The surface that this nanobody covers on its target, a carboxymuconolactone decarboxylase-like domain-containing protein, is mostly helical. It brings together residues from near the N-terminus, the middle of the chain and the C-terminal end, mixing charged and polar side chains with aromatic rings.

Target sequence: MSDIVKEFNDYRAKMNDKILADNNKIVKRIFNLDTNAFQAGALDKKTKELLGLVASTVLRCDDCVKYHLEASYNEGITKEEISEALGIATLVGGTIVIPHLRRAHEYWDAIEHHNSQG

Starting nanobody (VHH): QVKLEESGGGSVQAGGSLRLSCAASGHIDSSYAMGWFRQVPGKEREGVARIASSTGATWYADSVRDRFTISQDNAKNTVYLQMNSLKLEDTAIYYCTLTGRISGPYGVFRRVWGQGTQVTVSS

A model of the two together, with the target as the first chain:
Amino acid sequence: MSDIVKEFNDYRAKMNDKILADNNKIVKRIFNLDTNAFQAGALDKKTKELLGLVASTVLRCDDCVKYHLEASYNEGITKEEISEALGIATLVGGTIVIPHLRRAHEYWDAIEHHNSQG
Amino acid sequence: QVKLEESGGGSVQAGGSLRLSCAASGHIDSSYAMGWFRQVPGKEREGVARIASSTGATWYADSVRDRFTISQDNAKNTVYLQMNSLKLEDTAIYYCTLTGRISGPYGVFRRVWGQGTQVTVSS
Repeated sequence: MSDIVKEFNDYRAKMNDKILADNNKIVKRIFNLDTNAFQAGALDKKTKELLGLVASTVLRCDDCVKYHLEASYNEGITKEEISEALGIATLVGGTIVIPHLRRAHEYWDAIEHHNSQG
Repeated sequence: QVKLEESGGGSVQAGGSLRLSCAASGHIDSSYAMGWFRQVPGKEREGVARIASSTGATWYADSVRDRFTISQDNAKNTVYLQMNSLKLEDTAIYYCTLTGRISGPYGVFRRVWGQGTQVTVSS
């Protein structure tokens, strides 16, 4: 199995550098707001990452889903917990979410492989 | 820059025990996982054990389950691997790892590797 987790993170790093080098103030401020929004507060980081996962899935943003899946994995969130969260997103978004649900499960399997095989 | 300082390791007879330590320093997001991979020459690295910093959730490879225990001291950003009932096949270079969002403009998940420490189990 190729390391699609490494490939995705390398792509994000390269393209984030390019986007930020443009010095667009709105883009820079959005990145800062994103960072601040996902810090622990009244809700812990685990809960915020699951909220991000569900919202991203309803919006059908595959790259956002991949990011929140890995963030959730690093928080120690289990496959059972991920499946329940994705179920809620699928109910809310309807059948149009199903192609994105398939890709989410594929990426979760890749994250598990990435973290067990190096 | 995140740096990992490894200690422990060495040679023991089969059935013996060793304790590895790994301390992380630098700009670390408060949400990360630490653990160990190991590599036998000629084989791919394999994951050994992992612990999530915020929840304390652990994972173990089947080959080490019930023999190895990972734990953490969050105040020191340090993890420990207690390796008991060591077998010949546990001989490998053990690499401490940290995975998380590394500080800086990138905001991406990276795995940081320690330099590795040799563990040798003899009969």

All structures and binding changes described here come from computation rather than laboratory measurement. Residues are numbered sequentially along each chain, not by an antibody scheme. Each variant is built on and compared with the template, the best design up to that point.

## Ala52 to Gln and Arg101 to Phe

Calculations indicate that swapping Ala52 to Gln in CDR2 and Arg101 to Phe in CDR3 strongly disfavors complex formation. In the template, Ala52 only grazes target Asn74, Glu75 and Gly76, while Arg101 lies against target Tyr67 and hydrogen-bonds to it. The variant cannot be placed reliably on the target, so neither swap can be singled out, and both are dropped.

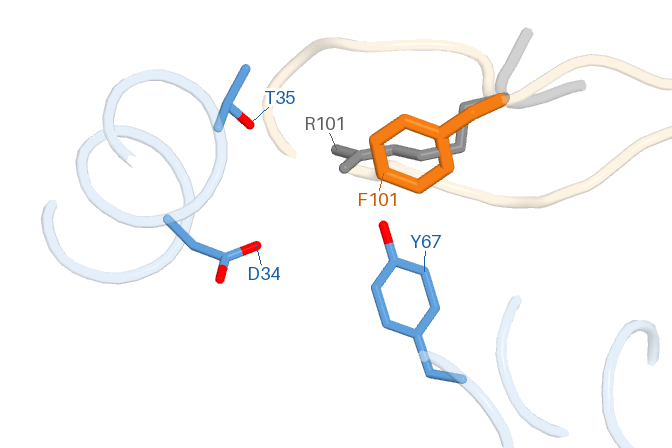
Arg101 to Phe near target Asp34, Thr35 and Tyr67, with the old side chain in gray, the new one in orange and target residues in blue. Throughout, dashed lines are the polar contacts of just the one model drawn; the text goes by what most predictions agree on, which may be fewer bonds.

## Ser30 to Thr

The Ser30 to Thr variant is predicted to bind about as well as the template. Either residue at this CDR1 position hydrogen-bonds to target Lys45, consistent with their shared hydroxyl group. Binder Pro105 also settles against target Thr35, without evident benefit, and the template keeps serine.

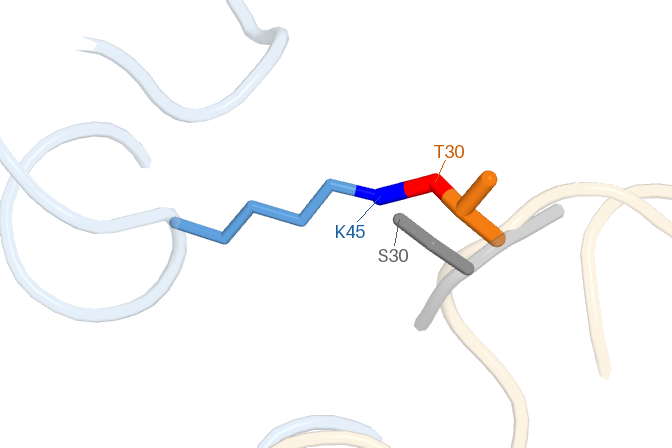
Ser30 to Thr beside target Lys45.

## Phe109 to Tyr

Predicted binding after swapping Phe109 to Tyr is reduced. This CDR3 phenylalanine rests against target Tyr67, Glu70, Ala71 and Asn74, and its backbone hydrogen-bonds to target Asn9. An added hydroxyl may be poorly accommodated there, although the variant gives no dependable structure to confirm this. Phenylalanine stays.

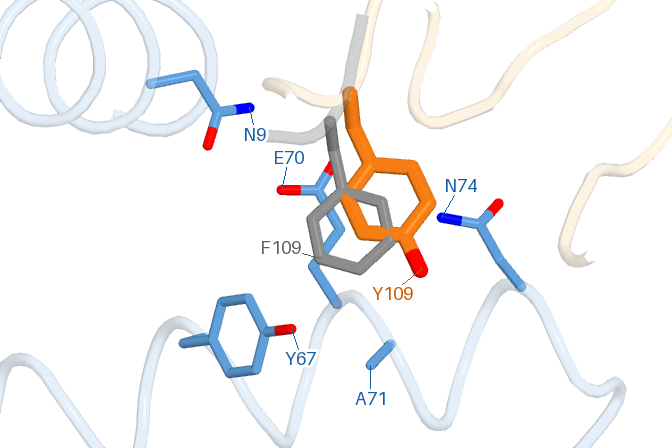
Phe109 to Tyr among target Asn9, Tyr67, Glu70, Ala71 and Asn74.

## Thr99 to Tyr

When Thr99 to Tyr is introduced, modelled affinity falls. Thr99, at the start of CDR3, makes only marginal contact with target Asn74 and Asn115. The variant's binding mode is uncertain, so a lack of room for the ring is only a possible explanation. The swap is discarded.

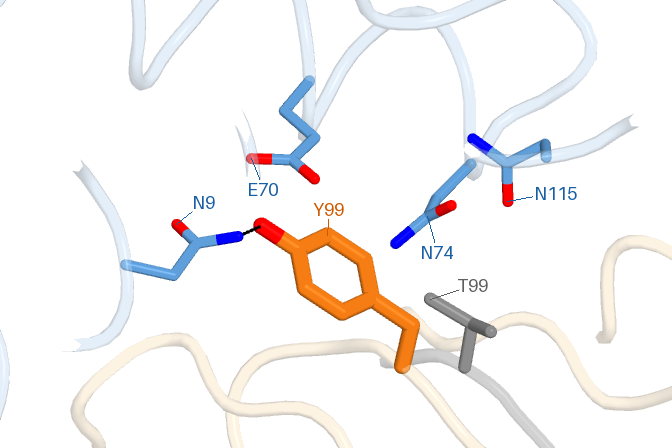
Thr99 to Tyr with target Asn9, Glu70, Asn74 and Asn115.

## Gly107 to Arg

If the swap Gly107 to Arg is made in CDR3, predicted binding goes up. Glycine merely brushes target Arg12 and Tyr67, whereas arginine lies against both and against target Asp34, with which it forms a salt bridge. The long side chain appears to fill unused space while bringing a positive charge to a carboxylate. This variant becomes the template.

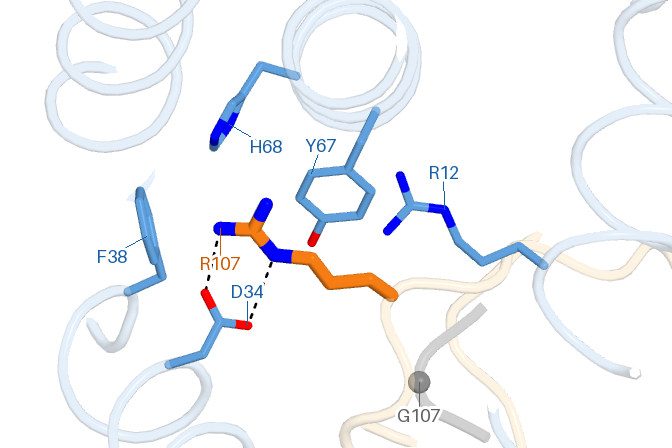
Gly107 to Arg with target Arg12, Asp34, Phe38, Tyr67 and His68.

## Arg110 to Val

With Arg110 to Val, computed binding deteriorates sharply relative to the template. This CDR3 arginine forms a salt bridge with target Asp10, and the valine variant finds no well-defined placement. The position may need a positive charge or a long, flexible polar side chain, and valine supplies neither. The template is unchanged.

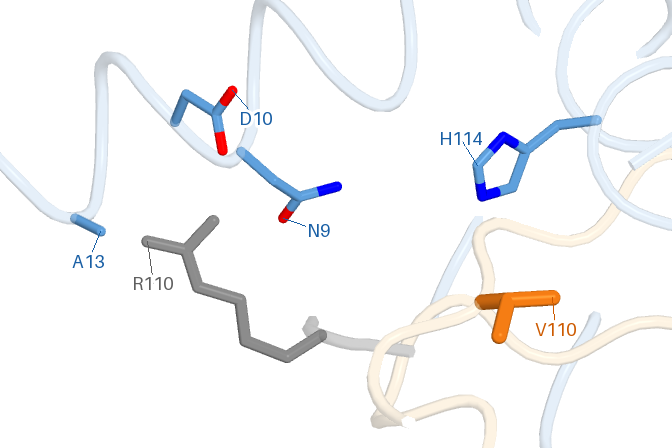
Arg110 to Val, with the variant laid onto the earlier design's pose, near target Asn9, Asp10, Ala13 and His114.

## Arg111 to Gly

Calculations indicate that Arg111 to Gly strongly disfavors complex formation. Arg111, late in CDR3, leans on target His114 and hydrogen-bonds to its side chain and backbone. Glycine has no side chain to do this and may also loosen the loop, either of which could explain why no reliable complex emerges. Arginine is retained.

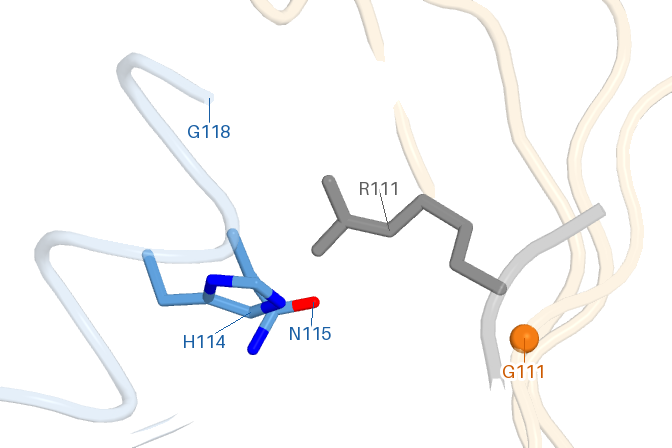
Arg111 to Gly near target His114, Asn115 and Gly118.

## Pro105 to Lys and Arg110 to Lys

The variant combining Pro105 to Lys and Arg110 to Lys, both in CDR3, is predicted to bind better. Pro105 only skims target Thr35, while Lys105 forms a salt bridge with target Asp17. Lys110 gives up the arginine's bridge to target Asp10 and has no persistent partner.

The new ion pair plausibly contributes, but the swaps are not tested separately. The Asp10 bridge is evidently dispensable in this setting, so lysine may preserve a general charge or loop shape that valine does not. Both swaps enter the template.

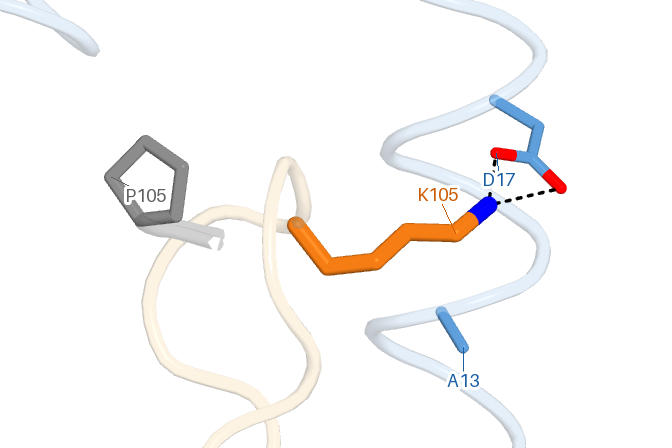
Pro105 to Lys, with the old binder laid onto the new pose, near target Ala13 and Asp17.

## Arg50 to Asp

Predicted binding after swapping Arg50 to Asp is greatly reduced. In the current template, this CDR2 arginine lies along target Tyr73 and hydrogen-bonds to target Asn74. Aspartate is shorter and oppositely charged, and probably cannot do the same, though the variant's placement is too uncertain to inspect. The swap is rejected.

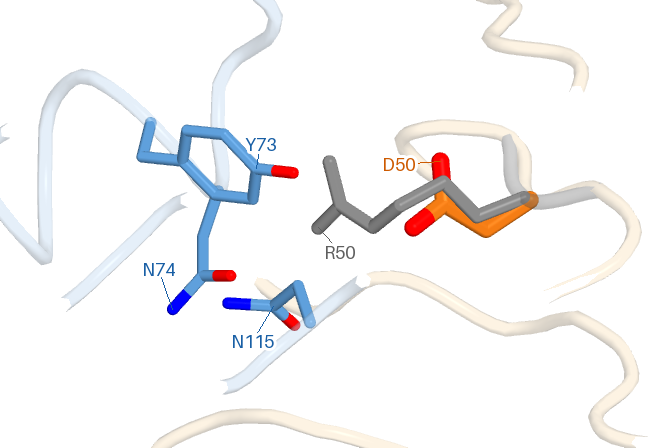
Arg50 to Asp, with the variant laid onto the earlier design's pose, near target Tyr73, Asn74 and Asn115.

## Arg50 to Val

When Arg50 to Val is introduced, modelled affinity falls steeply. Valine keeps no lasting contact with target Tyr73 or Asn74, and added packing between binder Arg107 and target Asp34 does not compensate. Since a neutral residue also fares badly, the shared problem with aspartate is probably the loss of arginine's reach and charged, hydrogen-bonding tip. Arg50 remains.

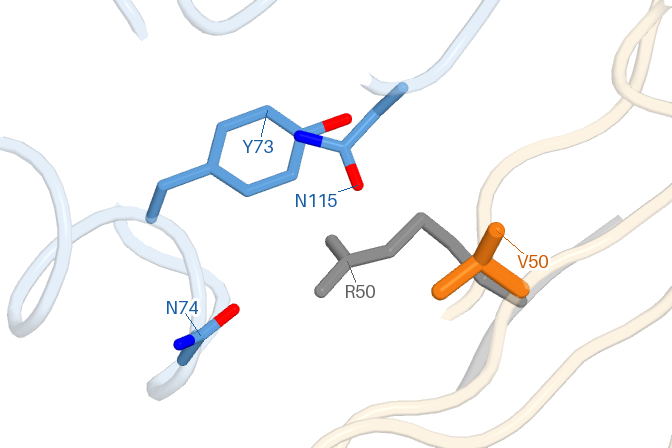
Arg50 to Val near target Tyr73, Asn74 and Asn115.

## Ala52 to Tyr and Arg101 to His

If Ala52 to Tyr and Arg101 to His are made together, predicted binding goes far down. Tyr52 extends alanine's contact with target Glu75 to Asn74 and Gly76. Arg101, despite lying near the like charge of target Lys45, forms a salt bridge with target Glu49 and a hydrogen bond to Tyr67, whereas His101 scarcely reaches that tyrosine.

Elsewhere, binder Arg50 and Tyr106 gain hydrogen bonds to the target's Asn115 backbone and Asp34, respectively. Binder Ser30, Thr55 and Ala57 lose their respective contacts with target Lys45, Glu75 and Gly76. Crowding in CDR2, loss of the arginine or both could be responsible, and neither swap is kept.

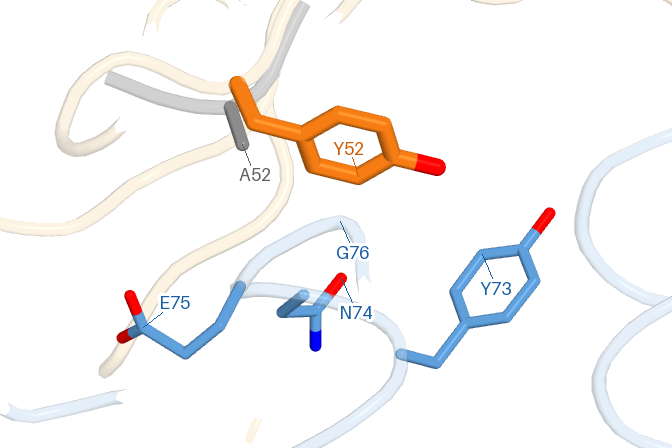
Ala52 to Tyr beside target Tyr73, Asn74, Glu75 and Gly76.

## Val108 to Thr

With Val108 to Thr, computed binding deteriorates relative to the template. This CDR3 valine sits against target Asn9, Arg12 and Ala13, and threonine retains only Asn9 and Ala13. The two side chains are similar in shape, which suggests that this helical patch prefers a methyl group to a hydroxyl. Valine stays.

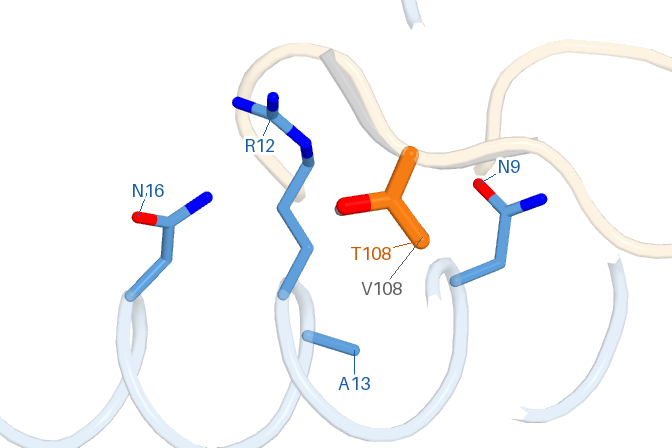
Val108 to Thr with target Asn9, Arg12, Ala13 and Asn16.

## Arg101 to Ser and Phe109 to Leu

Calculations indicate that Arg101 to Ser together with Phe109 to Leu disfavors complex formation. Serine loses the links to target Glu49 and Tyr67. Leucine still meets target Tyr67, Glu70 and Ala71, but lacks the Asn74 contact and the backbone hydrogen bond to Asn9.

Binder Ala33 now touches target Asn74, while binder Ala57 and Val108 part from target Gly76 and Asn9, respectively. Both smaller side chains give up interactions, so the cost cannot be assigned to either, and the template stands.

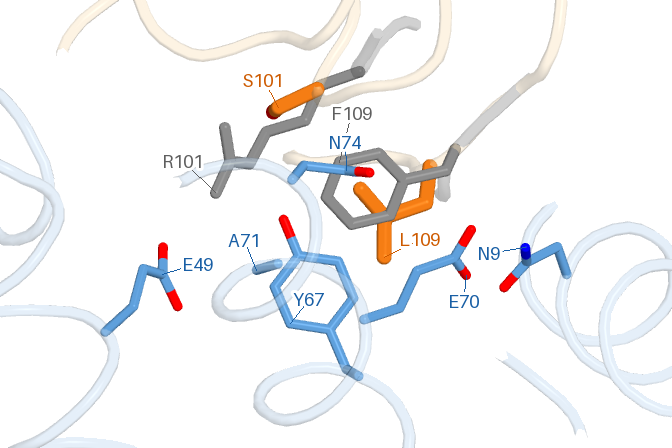
Phe109 to Leu and Arg101 to Ser with target Asn9, Glu49, Tyr67, Glu70, Ala71 and Asn74.

## Arg107 to His

The Arg107 to His variant is predicted to bind less well. Histidine preserves the backbone hydrogen bond to target Arg12 and the packing against Tyr67, and its side chain hydrogen-bonds to target Arg12 and Asp34. However, the salt bridge with Asp34 and the hydrogen bond to target His68 disappear. A shorter, mostly neutral ring seems an incomplete substitute, and arginine is kept.

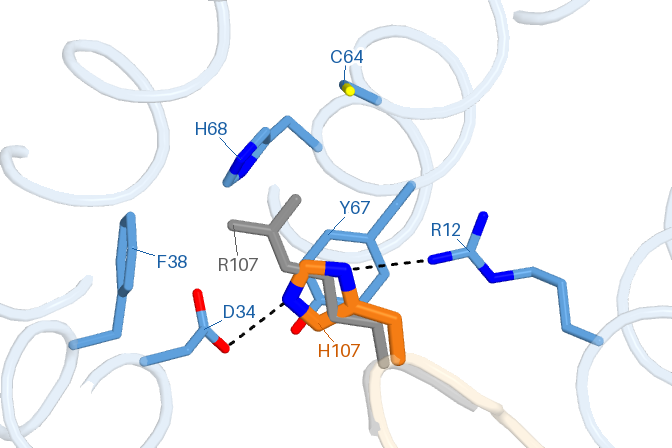
Arg107 to His among target Arg12, Asp34, Phe38, Cys64, Tyr67 and His68.

## Ser31 to Ile

Predicted binding after swapping Ser31 to Ile is greatly reduced. This CDR1 serine hydrogen-bonds to target Glu75, while isoleucine makes no stable contact. Binder Arg101 also switches its salt bridge from target Glu49 to Asp34, and binder Val108 leaves target Asn9. New packing by binder Tyr32 on target Asn74 and binder Arg107 on Asp34 does not offset this. A bulky nonpolar group probably suits the Glu75 carboxylate poorly, and serine is retained.

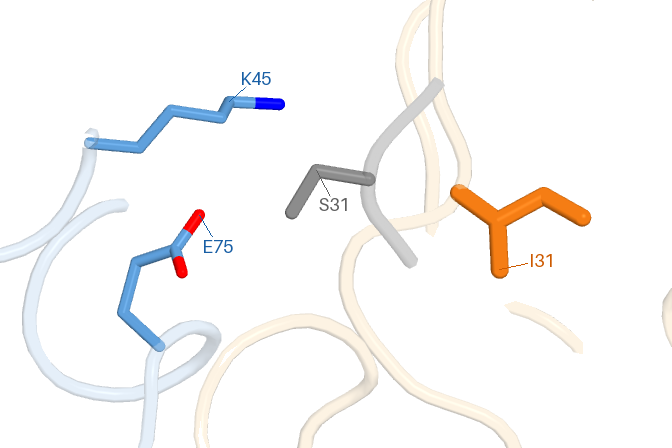
Ser31 to Ile near target Lys45 and Glu75.

## Phe109 to Tyr on the current template

When Phe109 to Tyr is introduced into the current template, modelled affinity falls, as it did in the starting design. Here tyrosine keeps all of phenylalanine's contacts, and only the hydrogen bond from binder Ser30 to target Lys45 is lost. The local contacts therefore do not explain the result. The swap is not adopted.

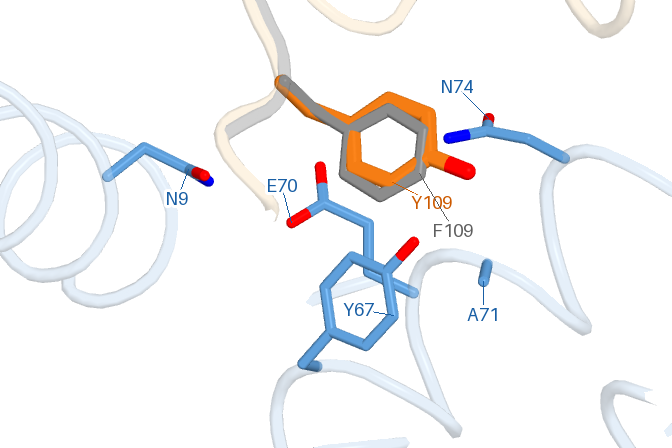
Phe109 to Tyr with target Asn9, Tyr67, Glu70, Ala71 and Asn74.

## The resulting design

The best design carries Pro105 to Lys, Gly107 to Arg and Arg110 to Lys. It is predicted to bind far better than the starting nanobody, and its interface is modelled with moderate confidence.

Final sequence: QVKLEESGGGSVQAGGSLRLSCAASGHIDSSYAMGWFRQVPGKEREGVARIASSTGATWYADSVRDRFTISQDNAKNTVYLQMNSLKLEDTAIYYCTLTGRISGKYRVFKRVWGQGTQVTVSS

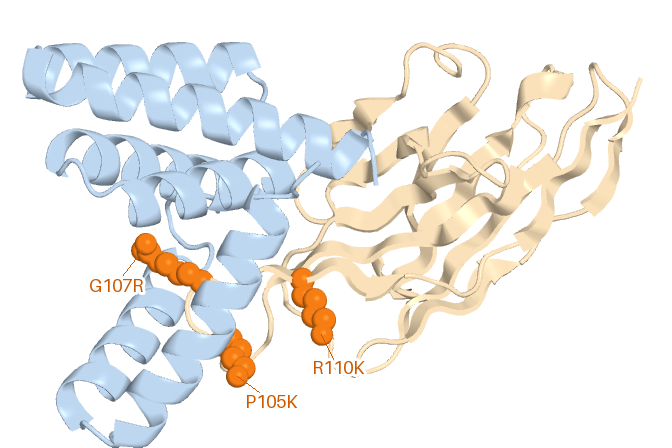
The whole final complex, with the target in pale blue, the binder in pale orange and side chains that differ from the start as orange spheres.

## What the target favors

The predictions favor a CDR3 that meets the target's acidic residues with long, positively charged side chains. Binder Arg107, paired with target Asp34, is the clearest case. Binder Lys105 at target Asp17 and binder Arg101 at target Glu49 fit the pattern, although both positions change only in combined swaps. Alongside these charges, the predictions prefer nonpolar packing from binder Val108 and Phe109, and a long basic residue at binder position 110.

They also favor arginine at binder position 111 against target His114, arginine at position 50 against target Tyr73 and Asn74, and a small hydroxyl residue at position 31 facing target Glu75. Binder position 30 accepts serine or threonine. The binder changes to avoid are replacing these arginines with short side chains, adding a hydroxyl at 108 or 109, and introducing bulk at 31, 99 or, less certainly, 52.